Successive edits to a helical minibinder against CB1 cannabinoid receptor-interacting protein 1

The target was CB1 cannabinoid receptor-interacting protein 1 from Oomycota, possibly one domain of it.

Target sequence: MAGTSRRLVVTKQPPSEFYKDEGGRSNYLTTEISLLEFNCKKELVRSSSRAFTPIPLRVSLYYESGKRVDESDQDIFRFVGDEYDAIVIRDDTRSATIHFRLEKVSRRKDGQRFKLKIEPYVEQCPVNLDDLAPVFTTAICVLSKRKYPSQDASHRAKILKTLPGM

Starting binder, the first reference: NLKRRFRRLERRLRELKKAYKKGLLTEEDWKFLKRLFKRFRKEFKKYVKKGGRPSPELQQLMAIAKVFVGYYGRQVAKIKAAQAQQ

Co-folded model of the target and the binder:
């Protein structure tokens, strides 16, 4: 395995919008983080000759601006599921799938949308992980509920009254 | 009580990490980790049952500990098997 490199990659980005107050048990976001390995020719490979140590991940919440959300507000982010063992990259999948919610609406100003920082949880892994840089998801705008055209019925009715479509 | 069990489990995981890297991991070390995990899991489940909302940090430790209790158990078994064949 000498001469290979590896990286964490967000292989499934979350949606750009999340409507936190829409009901249902499936109302959550998903992102996927994969461990990709490349040979010296930059070709994607999978090492099969070495014992794979699980790579635990740590997730923290950031604003789009790059500012870390204050520690007291990190619980805006919540994992979804009973026992969440998917935040560890295992040998069989070489990936982790994260199901989550964001519990506070985004402020409208620049840099107020959220993104996740995902990084190796080095304190809990028995192998060196210093070669694995942190990754960020794309930004997520959190809203309360969708607005449908019918929710503007009074405005829409006013427009219809003014149309010459007689 | 859940905070105390969190800190003990987290520390024990770090201790086992160090022992494993040095080739000094024992079955006794693993069994102690497993006991701490079971106690933490019990308190975690009780907290949730009473309507508590676990922090992401607590959820992360639950998931990580579950995986590494299994991982270190398998490593101990491999070490014992290798010793028995000598």
């Amino acid at each position: 395995m000498a001469g290979t490199s590896r990286r964490l990659v967000v292989t499934k980005q979350p949606p750009s919008e999340f409507y936190k107050d829409e009901g249902g048990r499936s109302n959550y976001l998903t992102t996927e983080i994969s461990l990709l390995e490349f040979n010296c020719k930059k070709e994607l490979v999978r090492s099969s000759s070495r014992a794979f140590t699980p790579i635990p991940l740590r997730v923290s919440l950031y604003y789009e601006s790059g500012k870390r959300v204050d520690e007291s507000d990190q619980d805006i982010f919540r994992f979804v599921g009973d026992e969440y063992d998917a935040i560890v990259i295992r040998d069989d999948t070489r990936s982790a799938t994260i199901h989550f919610r964001l519990e506070k609406v985004s402020r409208r100003k620049d840099g107020q949308r959220f993104k996740l920082k995902i990084e190796p949880y080095v304190e809990q892994c028995p192998v060196n992980l210093d070669d694995l840089a942190p990754v960020f998801t794309t930004a997520i705008c959190v809203l309360s509920k969708r607005k449908y055209p019918s929710q503007d019925a009074s405005h829409r009715a006013k427009i219809l009254k003014t149309l010459p479509g007689m | 009580n859940l905070k105390r069990r969190f800190r003990r489990l987290e520390r024990r995981l770090r201790e086992l990490k160090k022992a494993y890297k040095k080739g000094l991991l024992t079955e006794e070390d693993w069994k102690f980790l497993k006991r701490l995990f079971k106690r933490f899991r019990k308190e975690f489940k009780k907290y949730v049952k009473k309507g508590g909302r676990p922090s992401p940090e607590l959820q992360q430790l639950m998931a990580i500990a579950k995986v590494f209790v299994g991982y270190y158990g398998r490593q101990v078994a491999k070490i014992k098997a290798a010793q028995a064949q000598q």

A structure prediction model produced both the structures and the binding outcomes described here; nothing was measured.

The first candidate carried D29A + F68Q. In the reference, binder D29, in helix 2, had no steady target contact, while F68, in helix 3, lay against target P54, P56 and P126. Predicted binding was reduced, and the starting design remained the reference. Q68 hydrogen-bonded to the backbone of Q124, but the binder shifted: F32 now met Q124, C125 and P126, while E10, L13 and K17 lost contacts with Y121, Q124 and V122. The polar side chain probably replaced greasy contact with the prolines only in part.

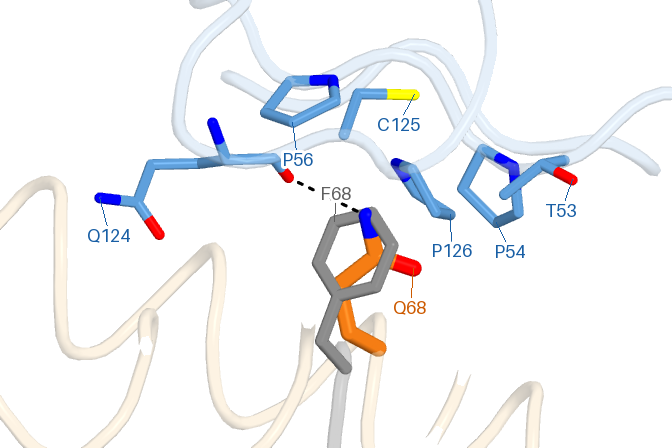
Close-up of the F68Q edit, old side chain gray and new one orange, with target residues including P54, P56, Q124 and P126 in blue. Throughout, dashed lines are the polar contacts of just the one model drawn; a bond that most other predictions lack is treated as absent in the text.

The second candidate combined R14K + F68K. R14, in helix 1, made only slight contact with target E123 and Q124; F68 still sat on the three prolines. Predicted binding was strongly reduced, so the reference stood. The model gave no dependable placement for this candidate, and its new contacts cannot be read. A charged lysine was probably a poor substitute for an aromatic ring among prolines, though R14K may have contributed.

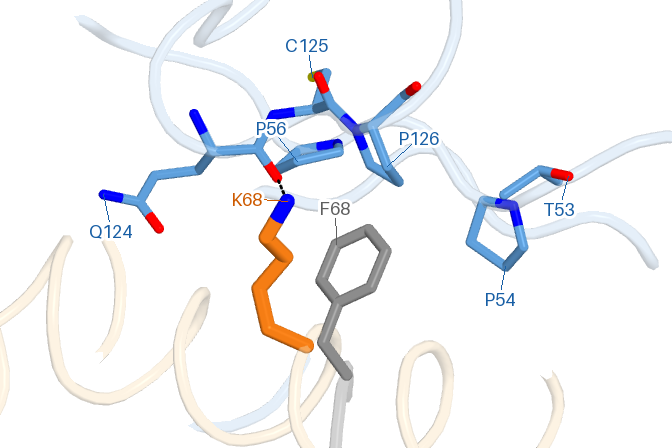
Close-up of the F68K edit, with target residues including P54, P56, Q124 and P126.

Next came R53L + M62Q. R53, in the loop before helix 3, lay along target R78 despite their matching positive charges; M62, in helix 3, had no steady target contact. Predicted binding was strongly reduced and the reference was kept. Removing a charge that faced a like charge might have been expected to help, but without a reliable pose the contacts do not explain the result.

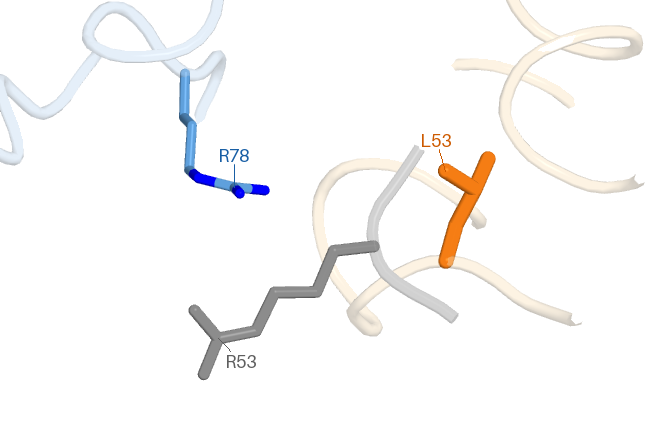
Close-up of the R53L edit, the variant laid onto the earlier design's pose, with target R78.

The fourth candidate was Q60W + F68I. Q60, in helix 3, hydrogen-bonded to the backbone of target V59 and lay against F79 and I87, while F68 kept its place on the prolines. Predicted binding was reduced; the starting design was still the reference. W60 covered V59, F77, F79 and I87 but formed no hydrogen bond, and I68 reached only P54. The binder also shifted, costing K17 its bond to the V122 backbone. Loss of the polar group at 60 was a likely handicap, although either edit could have been responsible.

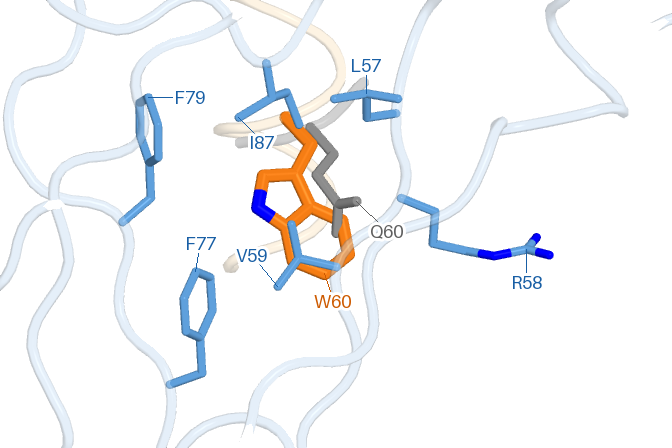
Close-up of the Q60W edit, with target residues including R58, V59, F77, F79 and I87.

P54E + Q60E followed. P54, in the loop, only just reached target R78, and Q60 held the V59 backbone as before. Predicted binding was strongly reduced, leaving the reference in place. No trustworthy pose was obtained. Glutamate differs from glutamine mainly in its negative charge, which may have been unwelcome at position 60, but P54E came with it and the two effects cannot be separated.

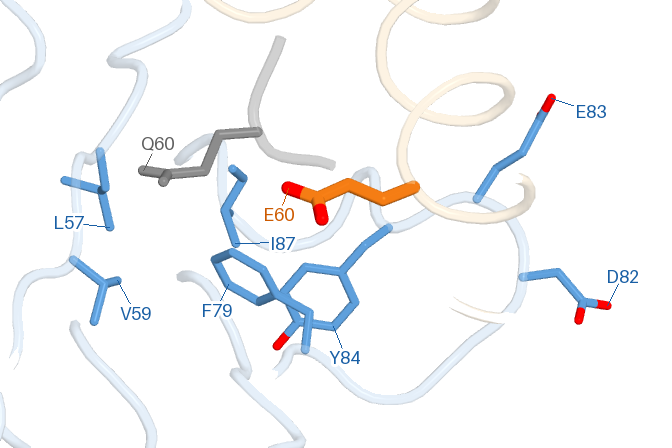
Close-up of the Q60E edit, the variant laid onto the earlier design's pose, with target residues including V59, F79, D82, E83 and I87.

Another candidate paired I64A + F68Q. I64, in helix 3, lay against target P56, Y121 and Q124, next to the F68 contacts with P54, P56 and P126. Predicted binding was strongly improved, and this candidate became the reference. A64 still met P56 and Q124. Q68 hydrogen-bonded to both the backbone and the side chain of Q124 and also touched P126. The pose shifted, bringing Q60 and L61 onto Y121. A polar residue at 68 plausibly suited polar Q124, but F68Q had not helped alongside D29A, so the gain cannot be assigned to it alone.

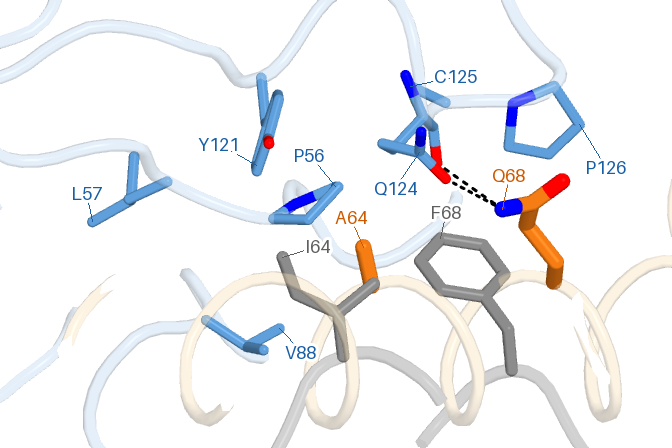
Close-up of the F68Q and I64A edits, with target residues including P56, Y121, Q124 and P126.

On this new reference, F44E + K45I was tried. Both residues lie in helix 2; F44 made marginal contact with target D82, and K45 had no steady partner. Predicted binding was strongly reduced and the edits were not carried forward. Neither new side chain gained a steady contact. The pose moved, however: Y71 left P126 and V127, and the backbone of P54 lost its hydrogen bond to R78. The direct contacts of the edited residues do not explain so large a drop.

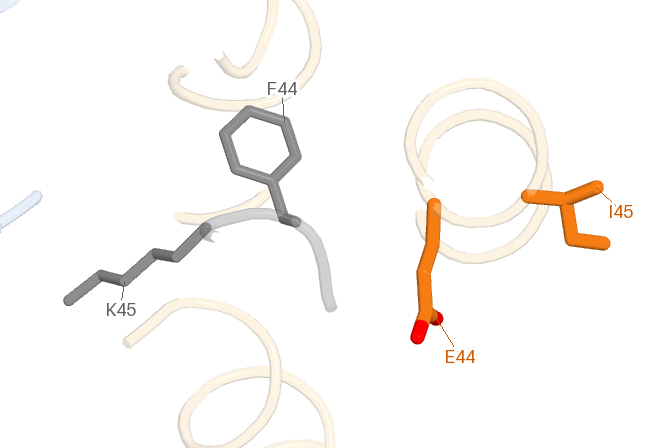
Close-up of the F44E and K45I edits, the old binder laid onto the new pose, with no target residue close enough to be drawn.

L61M + A63P altered helix 3. L61 rested on target Y121 and Q124, and A63 on Y84 and I87. Predicted binding was reduced, so the reference did not change. M61 kept Q124 but lost Y121; P63 retained both of its partners and added V88. Nearby, P56 lost F77 and F79. Proline tends to disrupt helices, which may have outweighed the extra contact.

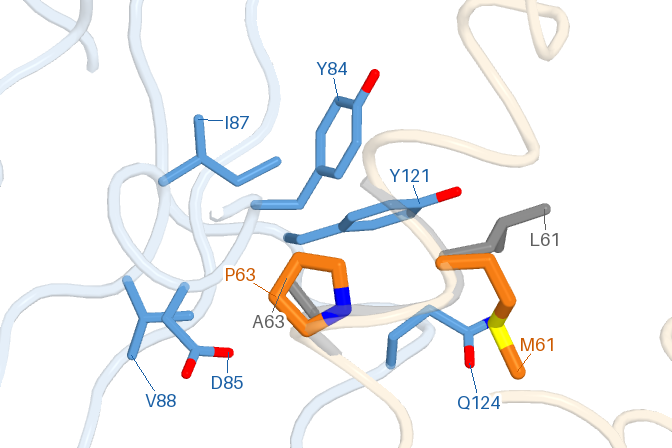
Close-up of the A63P and L61M edits, with target residues including Y84, I87, V88, Y121 and Q124.

L61W + V67W placed two large aromatics in the same helix. L61 still rested on Y121 and Q124; V67 lay against target P54, P56 and V88. Predicted binding was reduced, and the reference was retained. W67 added A86 and P126 to its contacts, but W61 lost Y121, and P56 again came away from F77 and F79 as the pose shifted. The bulk probably displaced neighboring contacts, making a larger contact list a poor guide to the outcome.

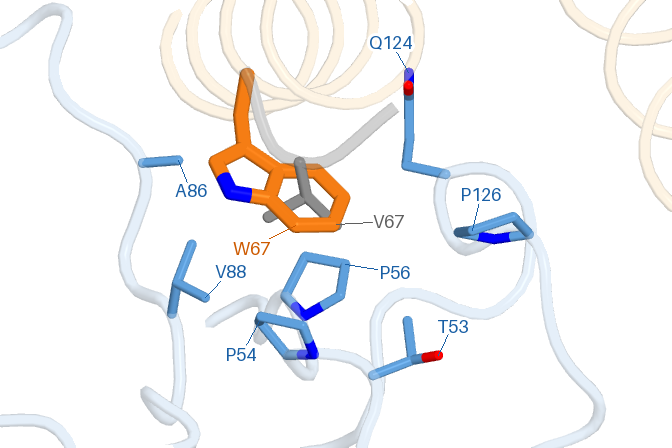
Close-up of the V67W edit, with target residues including P54, P56, A86, V88 and P126.

A63Y + V67E tested size at one position and charge at another. A63 sat against Y84 and I87, V67 against P54, P56 and V88. Predicted binding was strongly reduced; the reference survived. Y63 spread over F79, E83, D85, A86 and I87, and E67 formed a salt bridge with target R90. Yet binder K66 lost its salt bridge with D85, and L61 lost Y121. The large tyrosine may have crowded out those neighbors, at a cost the new salt bridge did not repay.

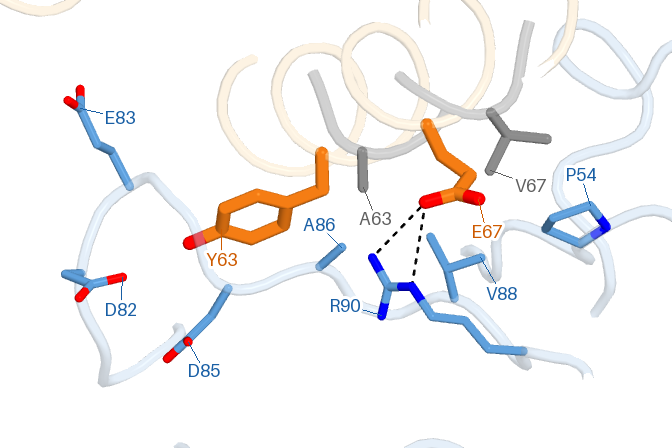
Close-up of the A63Y and V67E edits, with target residues including P54, E83, D85, V88 and R90.

R53Y + A63E came next. The backbone of R53 hydrogen-bonded to R78, although its side chain faced that residue's like charge; A63 touched Y84 and I87. Predicted binding was reduced, with no change of reference. Y53 lay against R78, and E63 kept Y84 and I87 but came close to negatively charged D85. That repulsion is a plausible penalty, while the backbone bond from P54 to R78 was also lost.

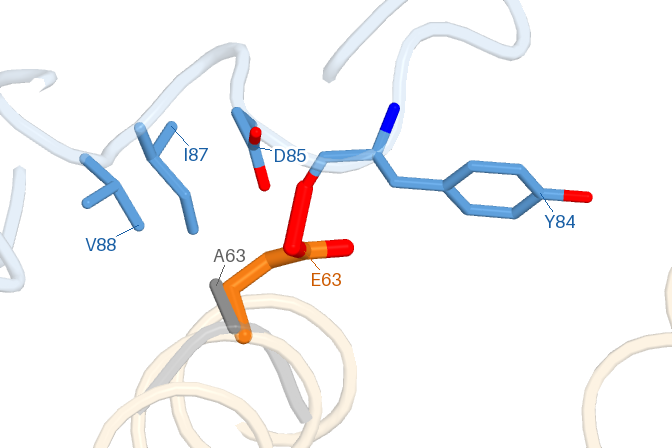
Close-up of the A63E edit, with target residues Y84, D85, I87 and V88.

R41H + V67A trimmed two side chains. R41, in helix 2, hydrogen-bonded to target Y84 and lay against it; V67 filled its place by P54, P56 and V88. Predicted binding was strongly reduced, and the reference again stood. H41 had no steady target contact, and A67 had only a faint one with V88. Both shorter side chains probably left contact unfilled, but their separate costs are unknown.

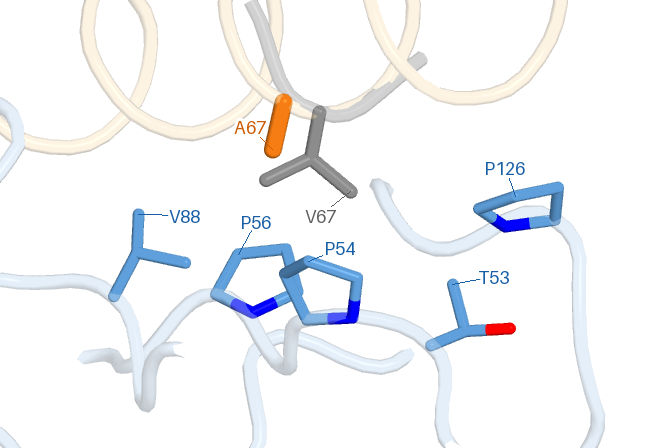
Close-up of the V67A edit, with target residues including P54, P56, V88 and P126.

F44I + Y71F made two hydrophobic substitutions. F44 had only its marginal contact with D82, while Y71, in helix 3, lay on target P126 and V127. Predicted binding was improved, and this candidate became the reference. I44 made slight contact with Y84, and F71 kept both P126 and V127. K17 now hydrogen-bonded to the backbones of V122 and C125, and L13 met Q124. Phenylalanine lacks tyrosine's hydroxyl, which probably suited this nonpolar contact, though F44I was not tested separately.

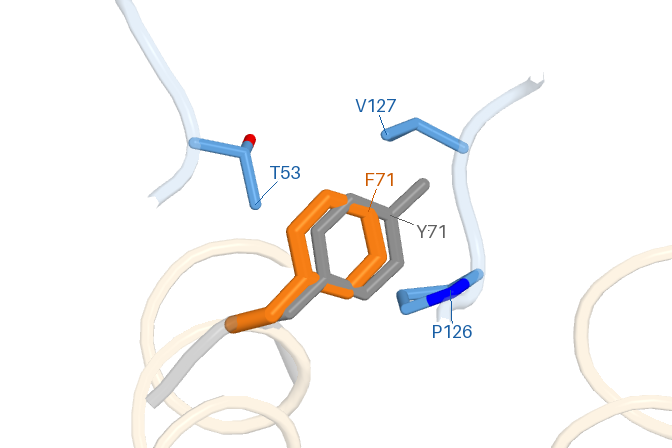
Close-up of the Y71F edit, with target residues T53, P126 and V127.

E57Q + Q60N was then applied to that reference. E57, in helix 3, faced the like charge of target E71; Q60 bonded to the V59 backbone and touched R58, F79, I87 and Y121. Predicted binding was strongly reduced, so neither edit was kept. Q57 gained a hydrogen bond to E71, while N60 kept its backbone bond but lost F79. The shorter side chain may have mattered, as might the loss of Q59's hydrogen bond to the G81 backbone.

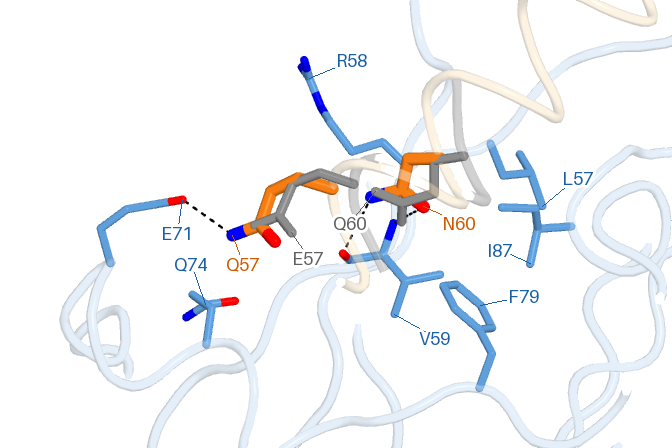
Close-up of the Q60N and E57Q edits, with target residues including R58, V59, E71, F79 and I87.

M62I + A64V changed two more helix 3 residues. M62 now touched Y84, and A64 lay against P56, Y121 and Q124. Predicted binding was strongly reduced, and the reference was unchanged. I62 kept Y84, but V64 lost Q124, as did L61, and Q68 lost its hydrogen bond to the Q124 side chain. The larger valine probably disturbed this tight group, though M62I cannot be excluded.

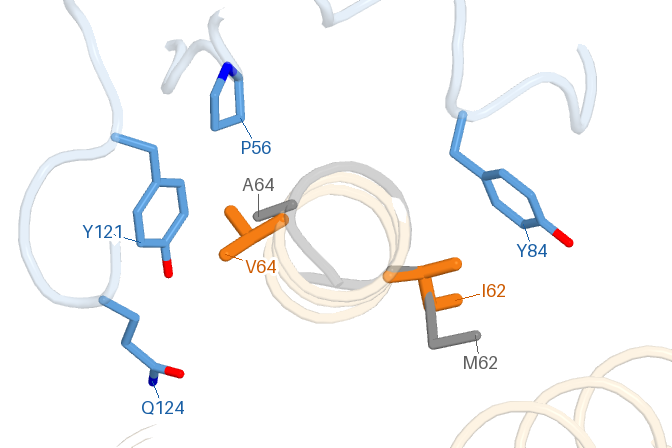
Close-up of the A64V and M62I edits, with target residues P56, Y84, Y121 and Q124.

The overall best was therefore the F44I + Y71F candidate, which also carried I64A + F68Q. Its predicted binding was strongly improved over the starting design.

Best design: NLKRRFRRLERRLRELKKAYKKGLLTEEDWKFLKRLFKRFRKEIKKYVKKGGRPSPELQQLMAAAKVQVGFYGRQVAKIKAAQAQQ

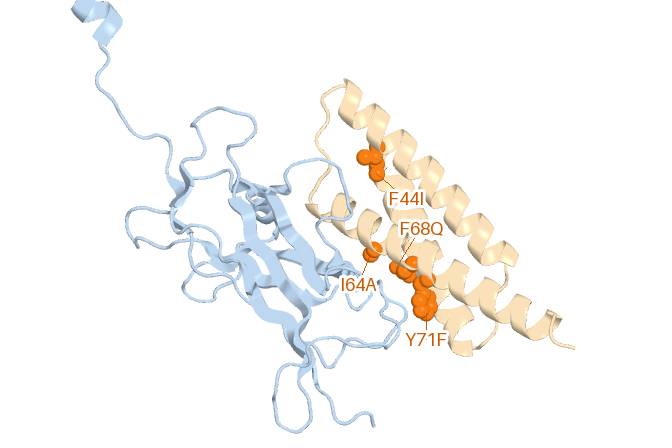
The whole complex, target pale blue and binder pale orange, with side chains that differ from the start shown as orange spheres.

The predictions favored a binder whose third helix carried most of the interface. Position 60 called for glutamine, which both bonded to the V59 backbone and covered nearby side chains; tryptophan, glutamate and asparagine all accompanied reduced predicted binding. Position 63 favored small alanine over proline, tyrosine or glutamate, and position 67 favored mid-sized valine over tryptophan, glutamate or alanine. At 64, alanine fitted beside P56 and Q124. At 68, glutamine could engage Q124, but its benefit appeared only together with I64A. Phenylalanine at 71 suited P126 and V127.

Around this core, K17 reached the backbones of V122 and C125, and K66 paired with D85. Neither lysine was varied, so their importance is inferred from contacts alone. R53 was best left in place despite facing R78, since candidates with leucine or tyrosine there fared worse. The things to avoid were added bulk at 63 or 64, negative charge near D85, and trading the Q60 backbone bond for broader contact. Because every candidate combined two edits, these remain preferences of the predictions, not proven effects of single residues.